# Fitting a minibinder to the sheet of a PqqD family protein

Let's begin with a tyrosine. It sits on a strand of our target, a PqqD family protein from an unclassified Sphingomonas, and offers its backbone to one part of the binder and its ring to another.

Here is the target: MSDATNPIYRRRPNVMSAVVNAELVMMSVETGQYFNLNPVGAHIWRLLESAQSLDAIVAALIDSYDAPETVIRQEALAFLARLEAQDMVTSGVEAAA

And here is the starting minibinder, 85 residues long: SNMMEEHSAPAETYEERFYNFARAIYRNTVRLVREKIYKERGGENEEEIEKVELTEENERDIRNKSMRIIPEAKEKFLEIVARLQ

The two are predicted to dock like this:
Amino acid sequence: MSDATNPIYRRRPNVMSAVVNAELVMMSVETGQYFNLNPVGAHIWRLLESAQSLDAIVAALIDSYDAPETVIRQEALAFLARLEAQDMVTSGVEAAA
Amino acid sequence: SNMMEEHSAPAETYEERFYNFARAIYRNTVRLVREKIYKERGGENEEEIEKVELTEENERDIRNKSMRIIPEAKEKFLEIVARLQ
């Protein structure tokens, strides 16, 4: 169940990505802006092949990384906010599809 | 601590945007090959990775890897451009 403290994130369309080892190179076709995602960022992007709540993203990252939940949540939120600011994802409180 | 490194380049055409994307793939492939070699030698100073010399075999492997990635990316790119036009 999502709410304002647990938003649902979804990839926007028209984003190019290419896997380079554990990293990603990404580009917005509409703006021409391009980015490199490190392995953790690439992991989050892969989770977003389908809409995911923040709680689901954090849960998946906890399984993979040895850090406190509060740190993982804070870093994931900051990263997702940057993706949203760049129009790479959207967020809302609707149920995950 | 930074999961995303942003790049900025003026790109007025779709072709220029794809070129920048393809060049970024190539550059990141090179960086990662150098990083692997450097770490295999026990290196820990990331500033020294750019100094790693590549053999002709390394360069061939980089080109081959990029040539697999870029055509797949081009196909997806053209699909997106068709939708936007």
């Amino acid at each position: 169940m999502s709410d304002a403290t647990n938003p649902i994130y979804r990839r926007r369309p028209n984003v190019m990505s290419a896997v380079v080892n554990a990293e990603l190179v990404m580009m917005s076709v509409e703006t021409g802006q391009y980015f490199n995602l490190n392995p953790v960022g690439a992991h989050i992007w892969r989770l977003l092949e389908s809409a995911q709540s923040l709680d689901a993203i954090v849960a998946a990252l906890i399984d993979s990384y040895d850090a406190p939940e509060t740190v993982i949540r804070q870093e994931a939120l900051a990263f997702l906010a940057r993706l949203e600011a760049q129009d790479m994802v959207t967020s809302g409180v609707e149920a995950a599809a | 601590s930074n999961m995303m490194e942003e790049h900025s380049a003026p790109a007025e055409t779709y072709e220029e945007r794809f070129y920048n994307f393809a060049r970024a793939i190539y550059r990141n492939t090179v960086r990662l090959v150098r990083e692997k070699i450097y770490k295999e030698r026990g290196g820990e100073n990331e500033e020294e990775i750019e100094k790693v010399e590549l053999t002709e075999e390394n360069e061939r492997d980089i080109r081959n890897k990029s040539m697999r990635i870029i055509p797949e990316a081009k196909e997806k790119f053209l699909e997106i451009v068709a939708r936007l036009q």

The binder's short N-terminal strand pairs with the target backbone from that tyrosine, Tyr34, to Asn38. Its first and third helices cover a largely nonpolar target surface that includes Met16, Val20, Val25, Met27 and Val29.

Every structure here is predicted, and every effect comes from a model's rating of the interface rather than from measurement. Each mutant is made from, and compared with, the best design so far, which we call the parent. Edits are always in the binder.

## The strand and the helices

Our first mutant combines His7→Leu and Lys76→Glu. His7, just past the strand, makes a backbone hydrogen bond with target Tyr34 and leans on Phe35, while Lys76 in the third helix touches target Met16. Computed binding holds steady, and the parent stays. Both replacements keep those contacts, which suggests that neither depends on a particular polar group.

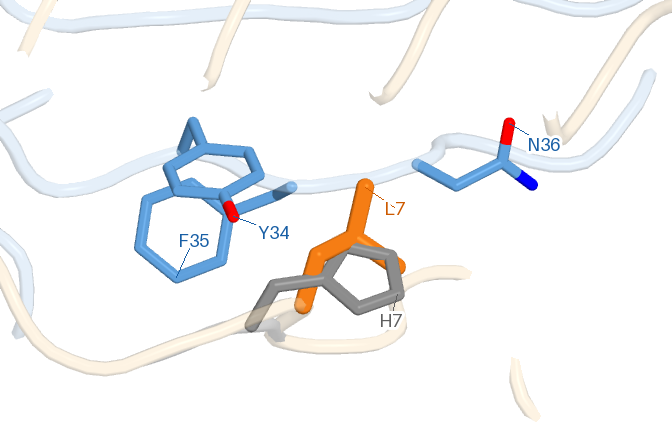
His7→Leu, with the old side chain gray, the new one orange, and target Tyr34, Phe35 and Asn36 blue. Each close-up shows one of several predicted models, with close polar atoms joined by dashes; the text counts only contacts that most of the models share.

Now pair Lys76→Glu, again beside target Met16, with Asn28→Leu in the first helix, where the asparagine touches only target Val25. Computed binding goes up, and both edits enter the parent. Leu28 reaches target Val20, Glu23, Leu24 and Val25, while Glu76 stays on Met16. Covering nonpolar surface with leucine instead of an amide is a plausible reason, though neither edit is tested alone.

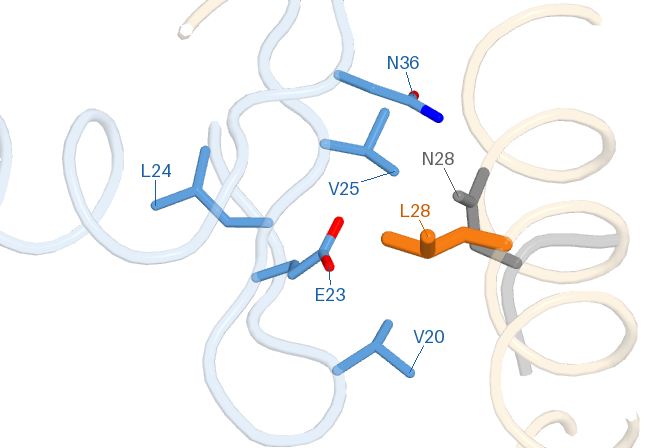
Asn28→Leu beside target Val20, Glu23, Leu24 and Val25.

## The chain ends and the patch around target Met16

Next come Met3→Leu and Leu84→Val. Met3, in the opening loop, lies among target Asn38, Val40, Gly41, Ile44, Glu75 and Phe79; Leu84, ending the third helix, meets target Val29 and Glu30. Computed binding is about the same, so neither is kept. Leu3 retains Val40, Gly41, Phe79 and a backbone bond to Asn38, and Val84 retains Glu30. The extra reach seems dispensable.

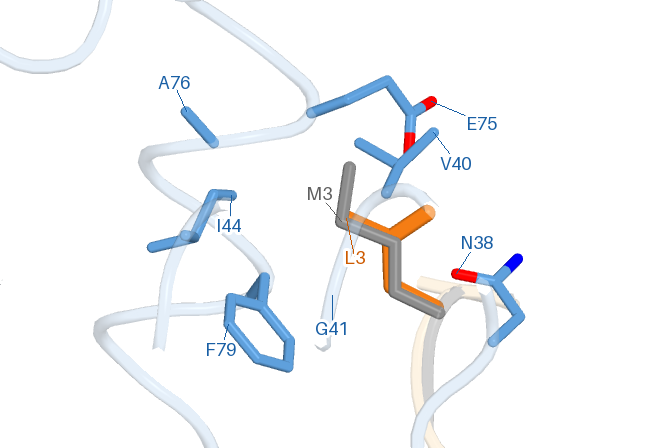
Met3→Leu among target Asn38, Val40, Gly41 and Phe79.

Glu76→Gln and Phe77→Tyr alter neighbors in the third helix. Both old residues touch target Met16, and Phe77 also covers Met27 and Val29. We see no real change in computed binding, and the parent stands. Gln76 hydrogen-bonds to the backbone of target Ser17, while Tyr77 keeps only Met16, so a gain may offset a loss.

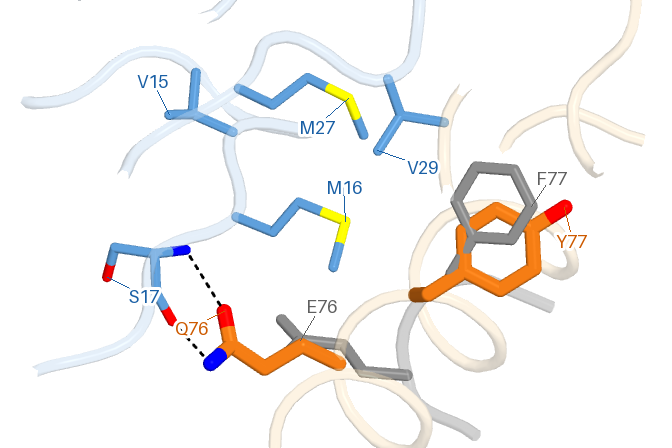
Phe77→Tyr and Glu76→Gln near target Met16, Ser17, Met27 and Val29.

What about Glu6→Ala with His7→Gly? Both old side chains, at the strand's end, touch target Phe35, and they hydrogen-bond to target Gln86 and Asn36 respectively. Computed binding stays level, and we keep the parent. Ala6 still meets Phe35, and Gly7 preserves the backbone bond to Tyr34. Backbone pairing probably matters more here than side chains do.

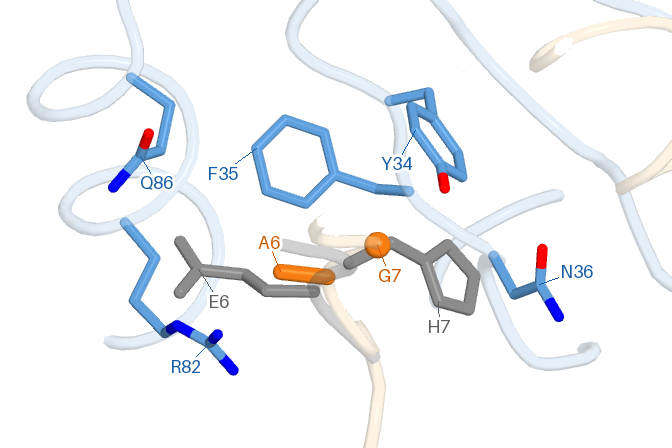
His7→Gly and Glu6→Ala with target Tyr34, Phe35, Asn36 and Gln86.

## The face and edge of the sheet

Take Ala24→Pro, Ala73→Val and Leu84→Met together. Ala24 in the first helix sits against target Val25 and Tyr34, Ala73 in the third grazes target Met16, and Leu84 meets Val29 and Glu30. Computed binding goes down sharply, and the mutant is dropped. The edited positions keep their partners, but binder Leu28 loses target Leu24, and binder Lys65 loses its bond to Asn21. Proline lacks the backbone hydrogen a helix needs, so distortion is plausible, though the other edits may contribute.

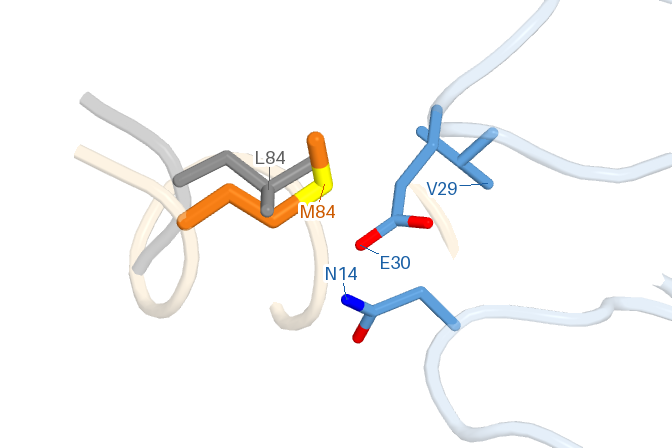
Leu84→Met beside target Asn14, Val29 and Glu30.

Leu84→Met returns with Met4→Arg. From the strand, Met4 fills a pocket of target Phe35, Leu37, Phe79, Arg82 and Leu83. Computed binding hardly moves, leaving the parent in place. Arg4 is out of the pocket, and the strand slips by a residue: binder Met3 now touches Phe35 and Leu37, and binder Asn2 pairs with target Asn38. The neighboring methionine apparently compensates. Met84, meanwhile, adds target Asn14.

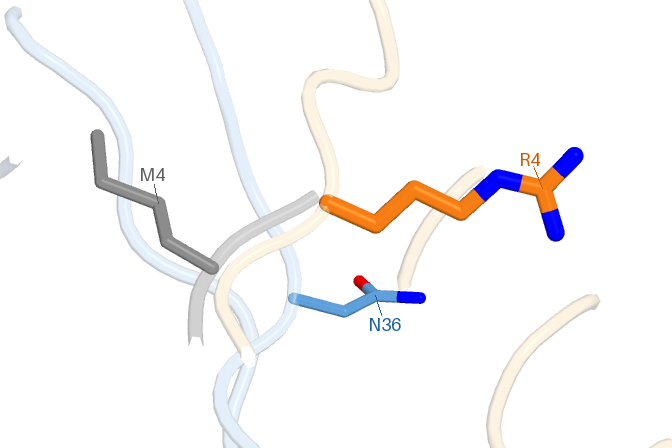
Met4→Arg near target Asn36, with the old binder laid onto the new pose.

Now consider Glu6→Trp, Thr29→Tyr and Lys65→Met. Glu6 contacts target Phe35 and Gln86, Thr29 in the first helix brushes target Val20, and Lys65 in the third hydrogen-bonds to target Asn21. Computed binding is essentially unchanged, and nothing carries forward. Trp6 engages target Gln33 and Phe35, Tyr29 settles on Val20, and Met65 lets go. Added surface may merely balance lost polar contacts.

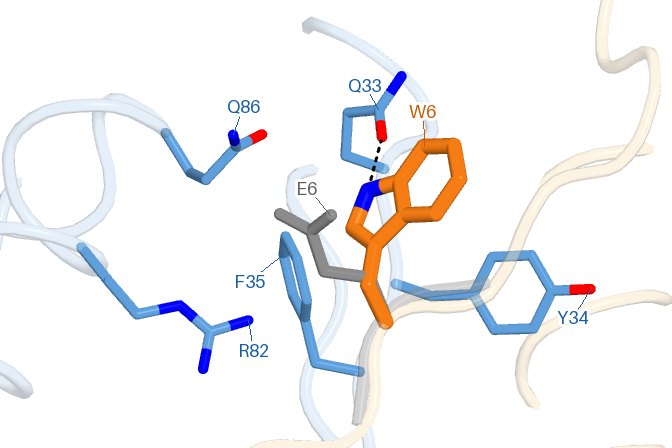
Glu6→Trp near target Gln33, Phe35 and Gln86.

At the binder's tip we have Ser1→Gln and Asn2→Thr, where the old residues only skim target Glu75 and Asn38. These leave computed binding, and the parent, as they were. Thr2 gains a backbone hydrogen bond to Asn38, and Gln1 finds no lasting partner. This tip probably contributes little.

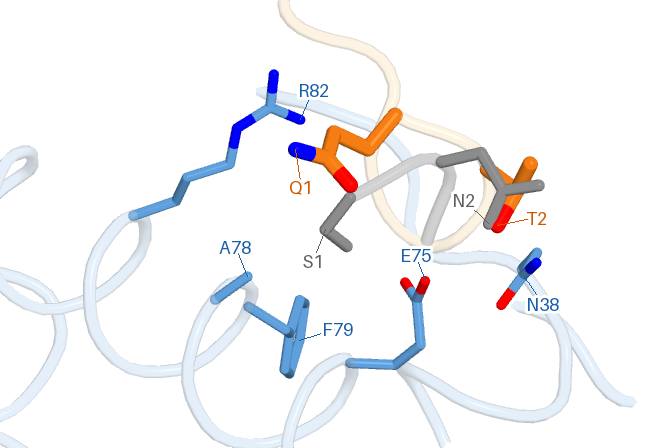
Asn2→Thr and Ser1→Gln near target Asn38, Glu75 and Arg82.

## The turns around target Glu30 and Asn21

Tyr14→Gln, Arg17→His and Thr29→Phe all lie in the first helix. Tyr14 rests on target Val29; Arg17 hydrogen-bonds to the backbone of target Val29 and Glu30 and touches Thr31 and Gly32; binder Thr29 brushes target Val20. Computed binding shows little difference, so the edits are set aside. Gln14 nearly loses contact, His17 keeps only Gly32, and Phe29 covers Val20. Either the arginine's bonds are dispensable or the new ring makes up for them.

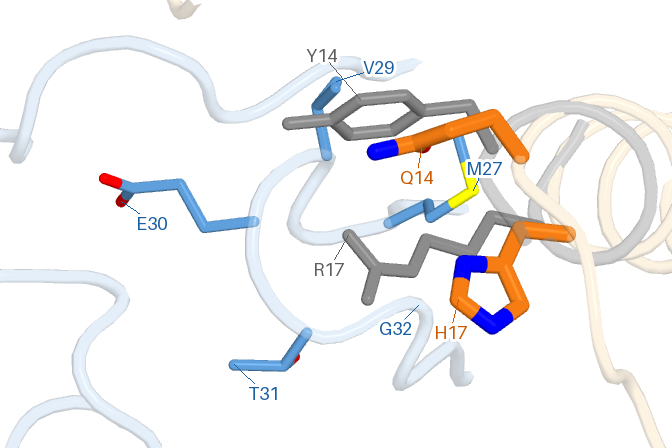
Arg17→His and Tyr14→Gln beside target Val29, Glu30, Thr31 and Gly32.

The next mutant carries Arg17→Lys, Ala24→Val and Leu84→Arg. Arg17 and Leu84 both hold the target's Glu30 turn, and Ala24 faces target Val25 and Tyr34. Down goes computed binding, by a long way, and the parent stays. Lys17 keeps the bonds to the turn, and Arg84 trades Val29 for Asn14 and a salt bridge with Glu30. Val24 keeps its partners, but binder Leu28 and Ile80 lose target Leu24 and Met16 respectively. Perhaps the branched valine wedges the surfaces apart, although it isn't isolated here.

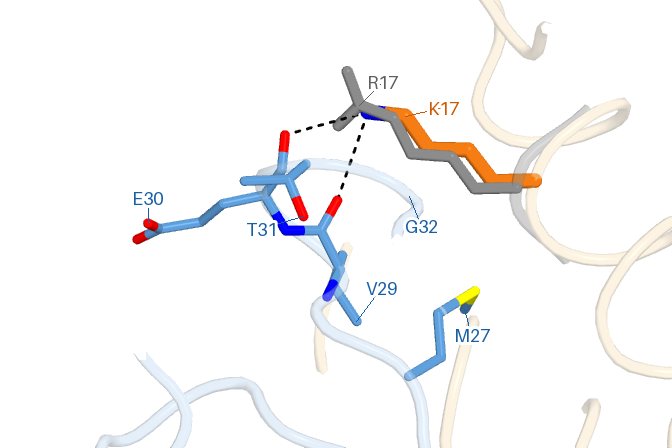
Arg17→Lys near target Met27, Val29, Glu30 and Gly32.

Then we have Asn20→Gln, Leu32→Thr and Phe77→Ala. In the first helix, Asn20 touches target Tyr34 and Leu32 covers target Val20 and Asn21; Phe77 spans target Met16, Met27 and Val29. Computed binding goes down steeply, and all three are discarded. Gln20 scarcely reaches Tyr34, Thr32 loses Val20, and Ala77 retains only Met16. Thinner packing in several places is the likely cost.

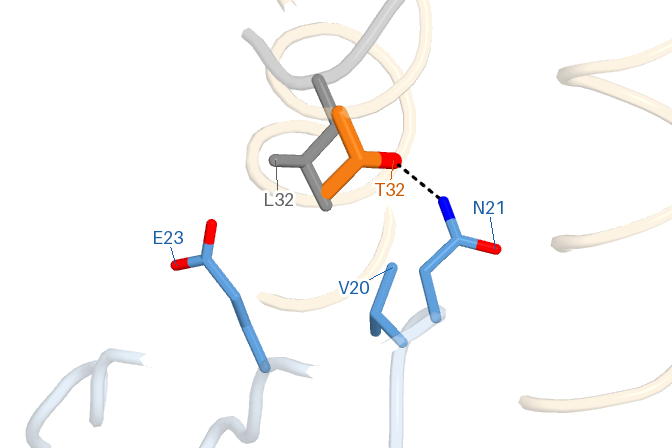
Leu32→Thr beside target Val20, Asn21 and Glu23.

Glu50→Pro in the second helix comes with Asn64→Asp and Lys65→Glu in the third. Of the old residues, only Lys65 has a consistent partner, target Asn21. Computed binding remains about level, and the parent is retained. None of the new residues holds the target, so the Asn21 hydrogen bond looks optional, and this proline, away from the interface, seems tolerated.

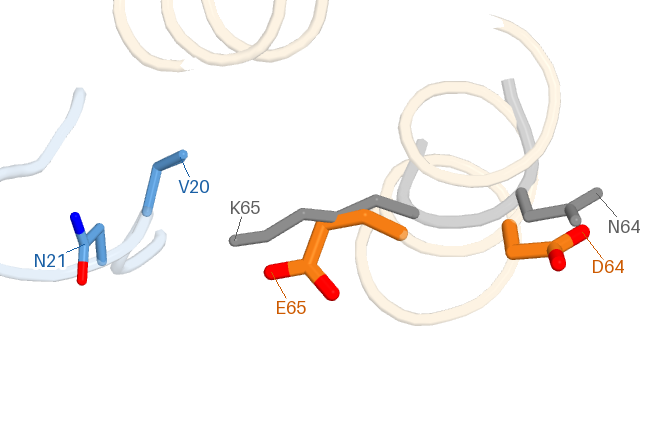
Lys65→Glu and Asn64→Asp near target Val20 and Asn21.

Now combine His7→Leu, Arg17→Lys and Pro71→Ala. His7 lies along target Tyr34, Phe35 and Asn36, Arg17 holds the Glu30 turn, and Pro71 in the third helix stays off the target. Here computed binding goes up, and this mutant becomes the parent. Leu7 keeps Tyr34 and Phe35, Lys17 bonds to the Glu30 backbone, Ala71 has no partner, and binder Leu84 adds target Asn14. These contacts don't readily explain the gain. Removing proline may regularize the helix, but no mutant tests that alone.

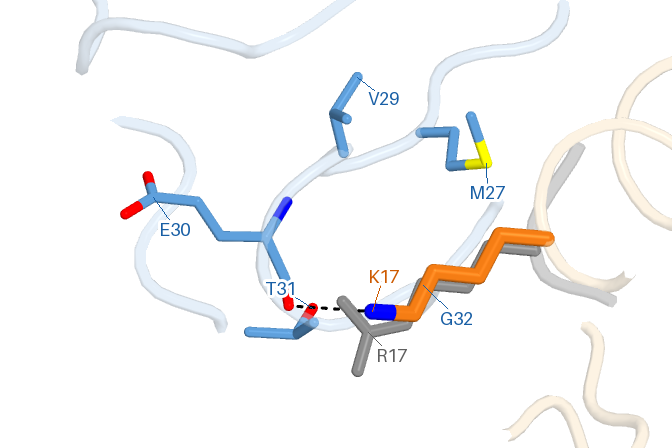
Arg17→Lys beside target Glu30, Thr31 and Gly32.

## The surface around target Val25

From that parent we make Met4→Ile, Ala24→Val and Lys65→Leu. Met4 occupies the pocket by target Phe79, Ala24 faces target Val25 and Tyr34, and Lys65 bonds to target Asn21. Computed binding goes far down, and the edits are dropped. Ile4 keeps the pocket but loses a backbone hydrogen bond to target Arg82, Val24 keeps its neighbors, and Leu65 disengages. Every replacement of Ala24 accompanies a large fall, which suggests limited room there, though other edits are always present.

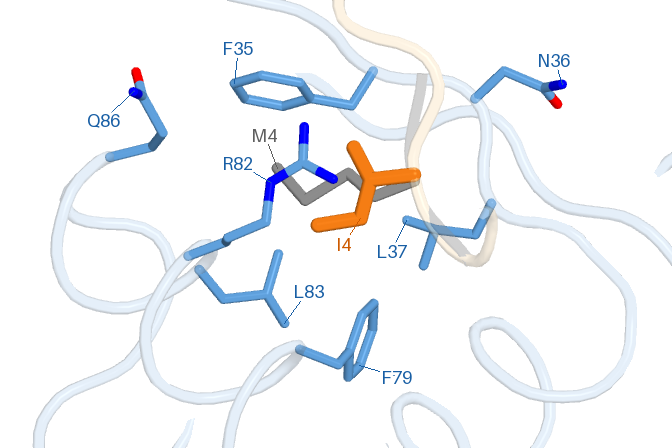
Met4→Ile among target Phe35, Leu37, Phe79, Arg82 and Leu83.

Next are Leu28→Pro, Glu76→Pro and Ile80→Thr. Leu28 covers target Val20, Leu24 and Val25, while Glu76 and Ile80, a helical turn apart, share target Met16. The result is that computed binding goes down heavily, so the parent stands. Pro28 touches only Val20 and Glu23, and both Pro76 and Thr80 leave Met16. Lost nonpolar cover and prolines in both contacting helices could each contribute.

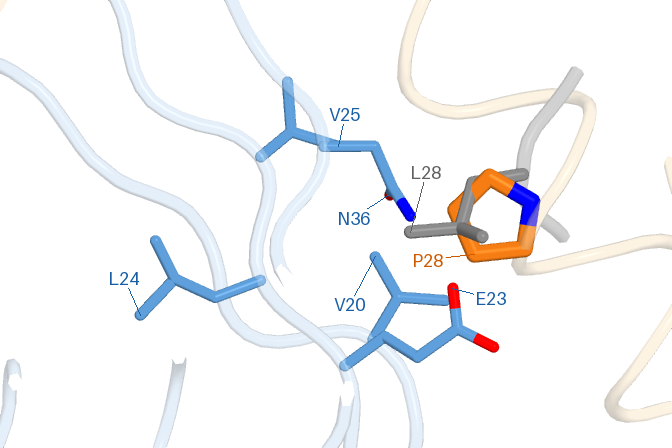
Leu28→Pro near target Val20, Glu23, Leu24 and Val25.

Consider Phe21→Val with Leu28→Tyr. From the first helix, Phe21 spreads over target Met16, Ser17, Ala18, Val25, Met26 and Met27, and Leu28 covers the adjoining Val20 patch. Computed binding goes down, and neither edit is kept. Val21 reaches only Met16 and Met27, Tyr28 lies against target Asn36 instead, and binder Arg31 loses its salt bridge to target Glu23. One side chain may be too small and the other too large.

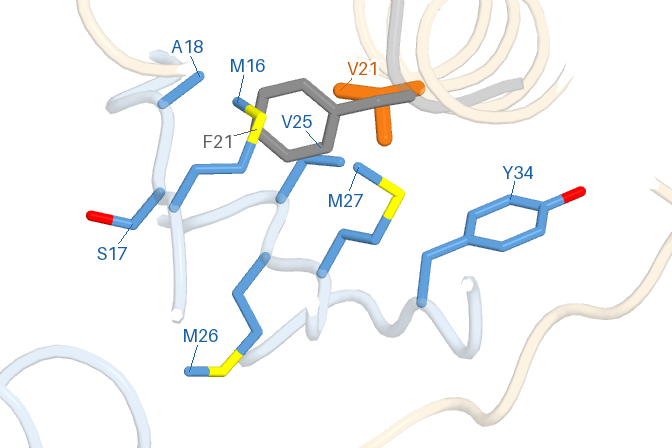
Phe21→Val over target Met16, Ala18, Val25 and Met27.

## The whole interface

The best design carries His7→Leu, Arg17→Lys, Asn28→Leu, Pro71→Ala and Lys76→Glu. Relative to the start, its computed binding goes up greatly, and its interface is predicted with confidence.

Its sequence is: SNMMEELSAPAETYEEKFYNFARAIYRLTVRLVREKIYKERGGENEEEIEKVELTEENERDIRNKSMRIIAEAKEEFLEIVARLQ

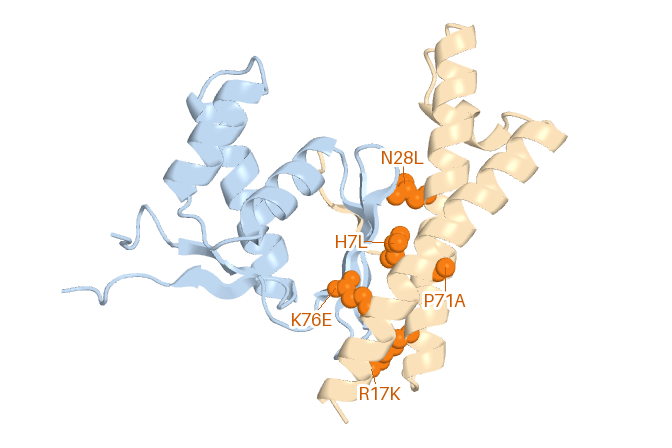
The final complex, with the target pale blue, the binder pale orange, and side chains that differ from the start as orange spheres.

So what does this target want? Remembering that edits always come in groups here, the predictions favor well-fitted nonpolar cover of its sheet. That means large rings at binder positions 21 and 77 over target Met16 and Met27, isoleucine at 80 beside them, leucines at 28 and 32 around target Val20, and a small alanine at 24 against target Val25 and Tyr34.

Along the sheet's edge, they favor backbone pairing from binder positions 3 to 7, with a methionine available to the pocket by target Phe35 and Leu37. Binder positions 1, 2, 6, 7, 17 and 65 appear to accept varied side chains. What the predictions suggest avoiding is extra bulk at 24, shrinking the central nonpolar residues, and proline in the helices that lie on the target.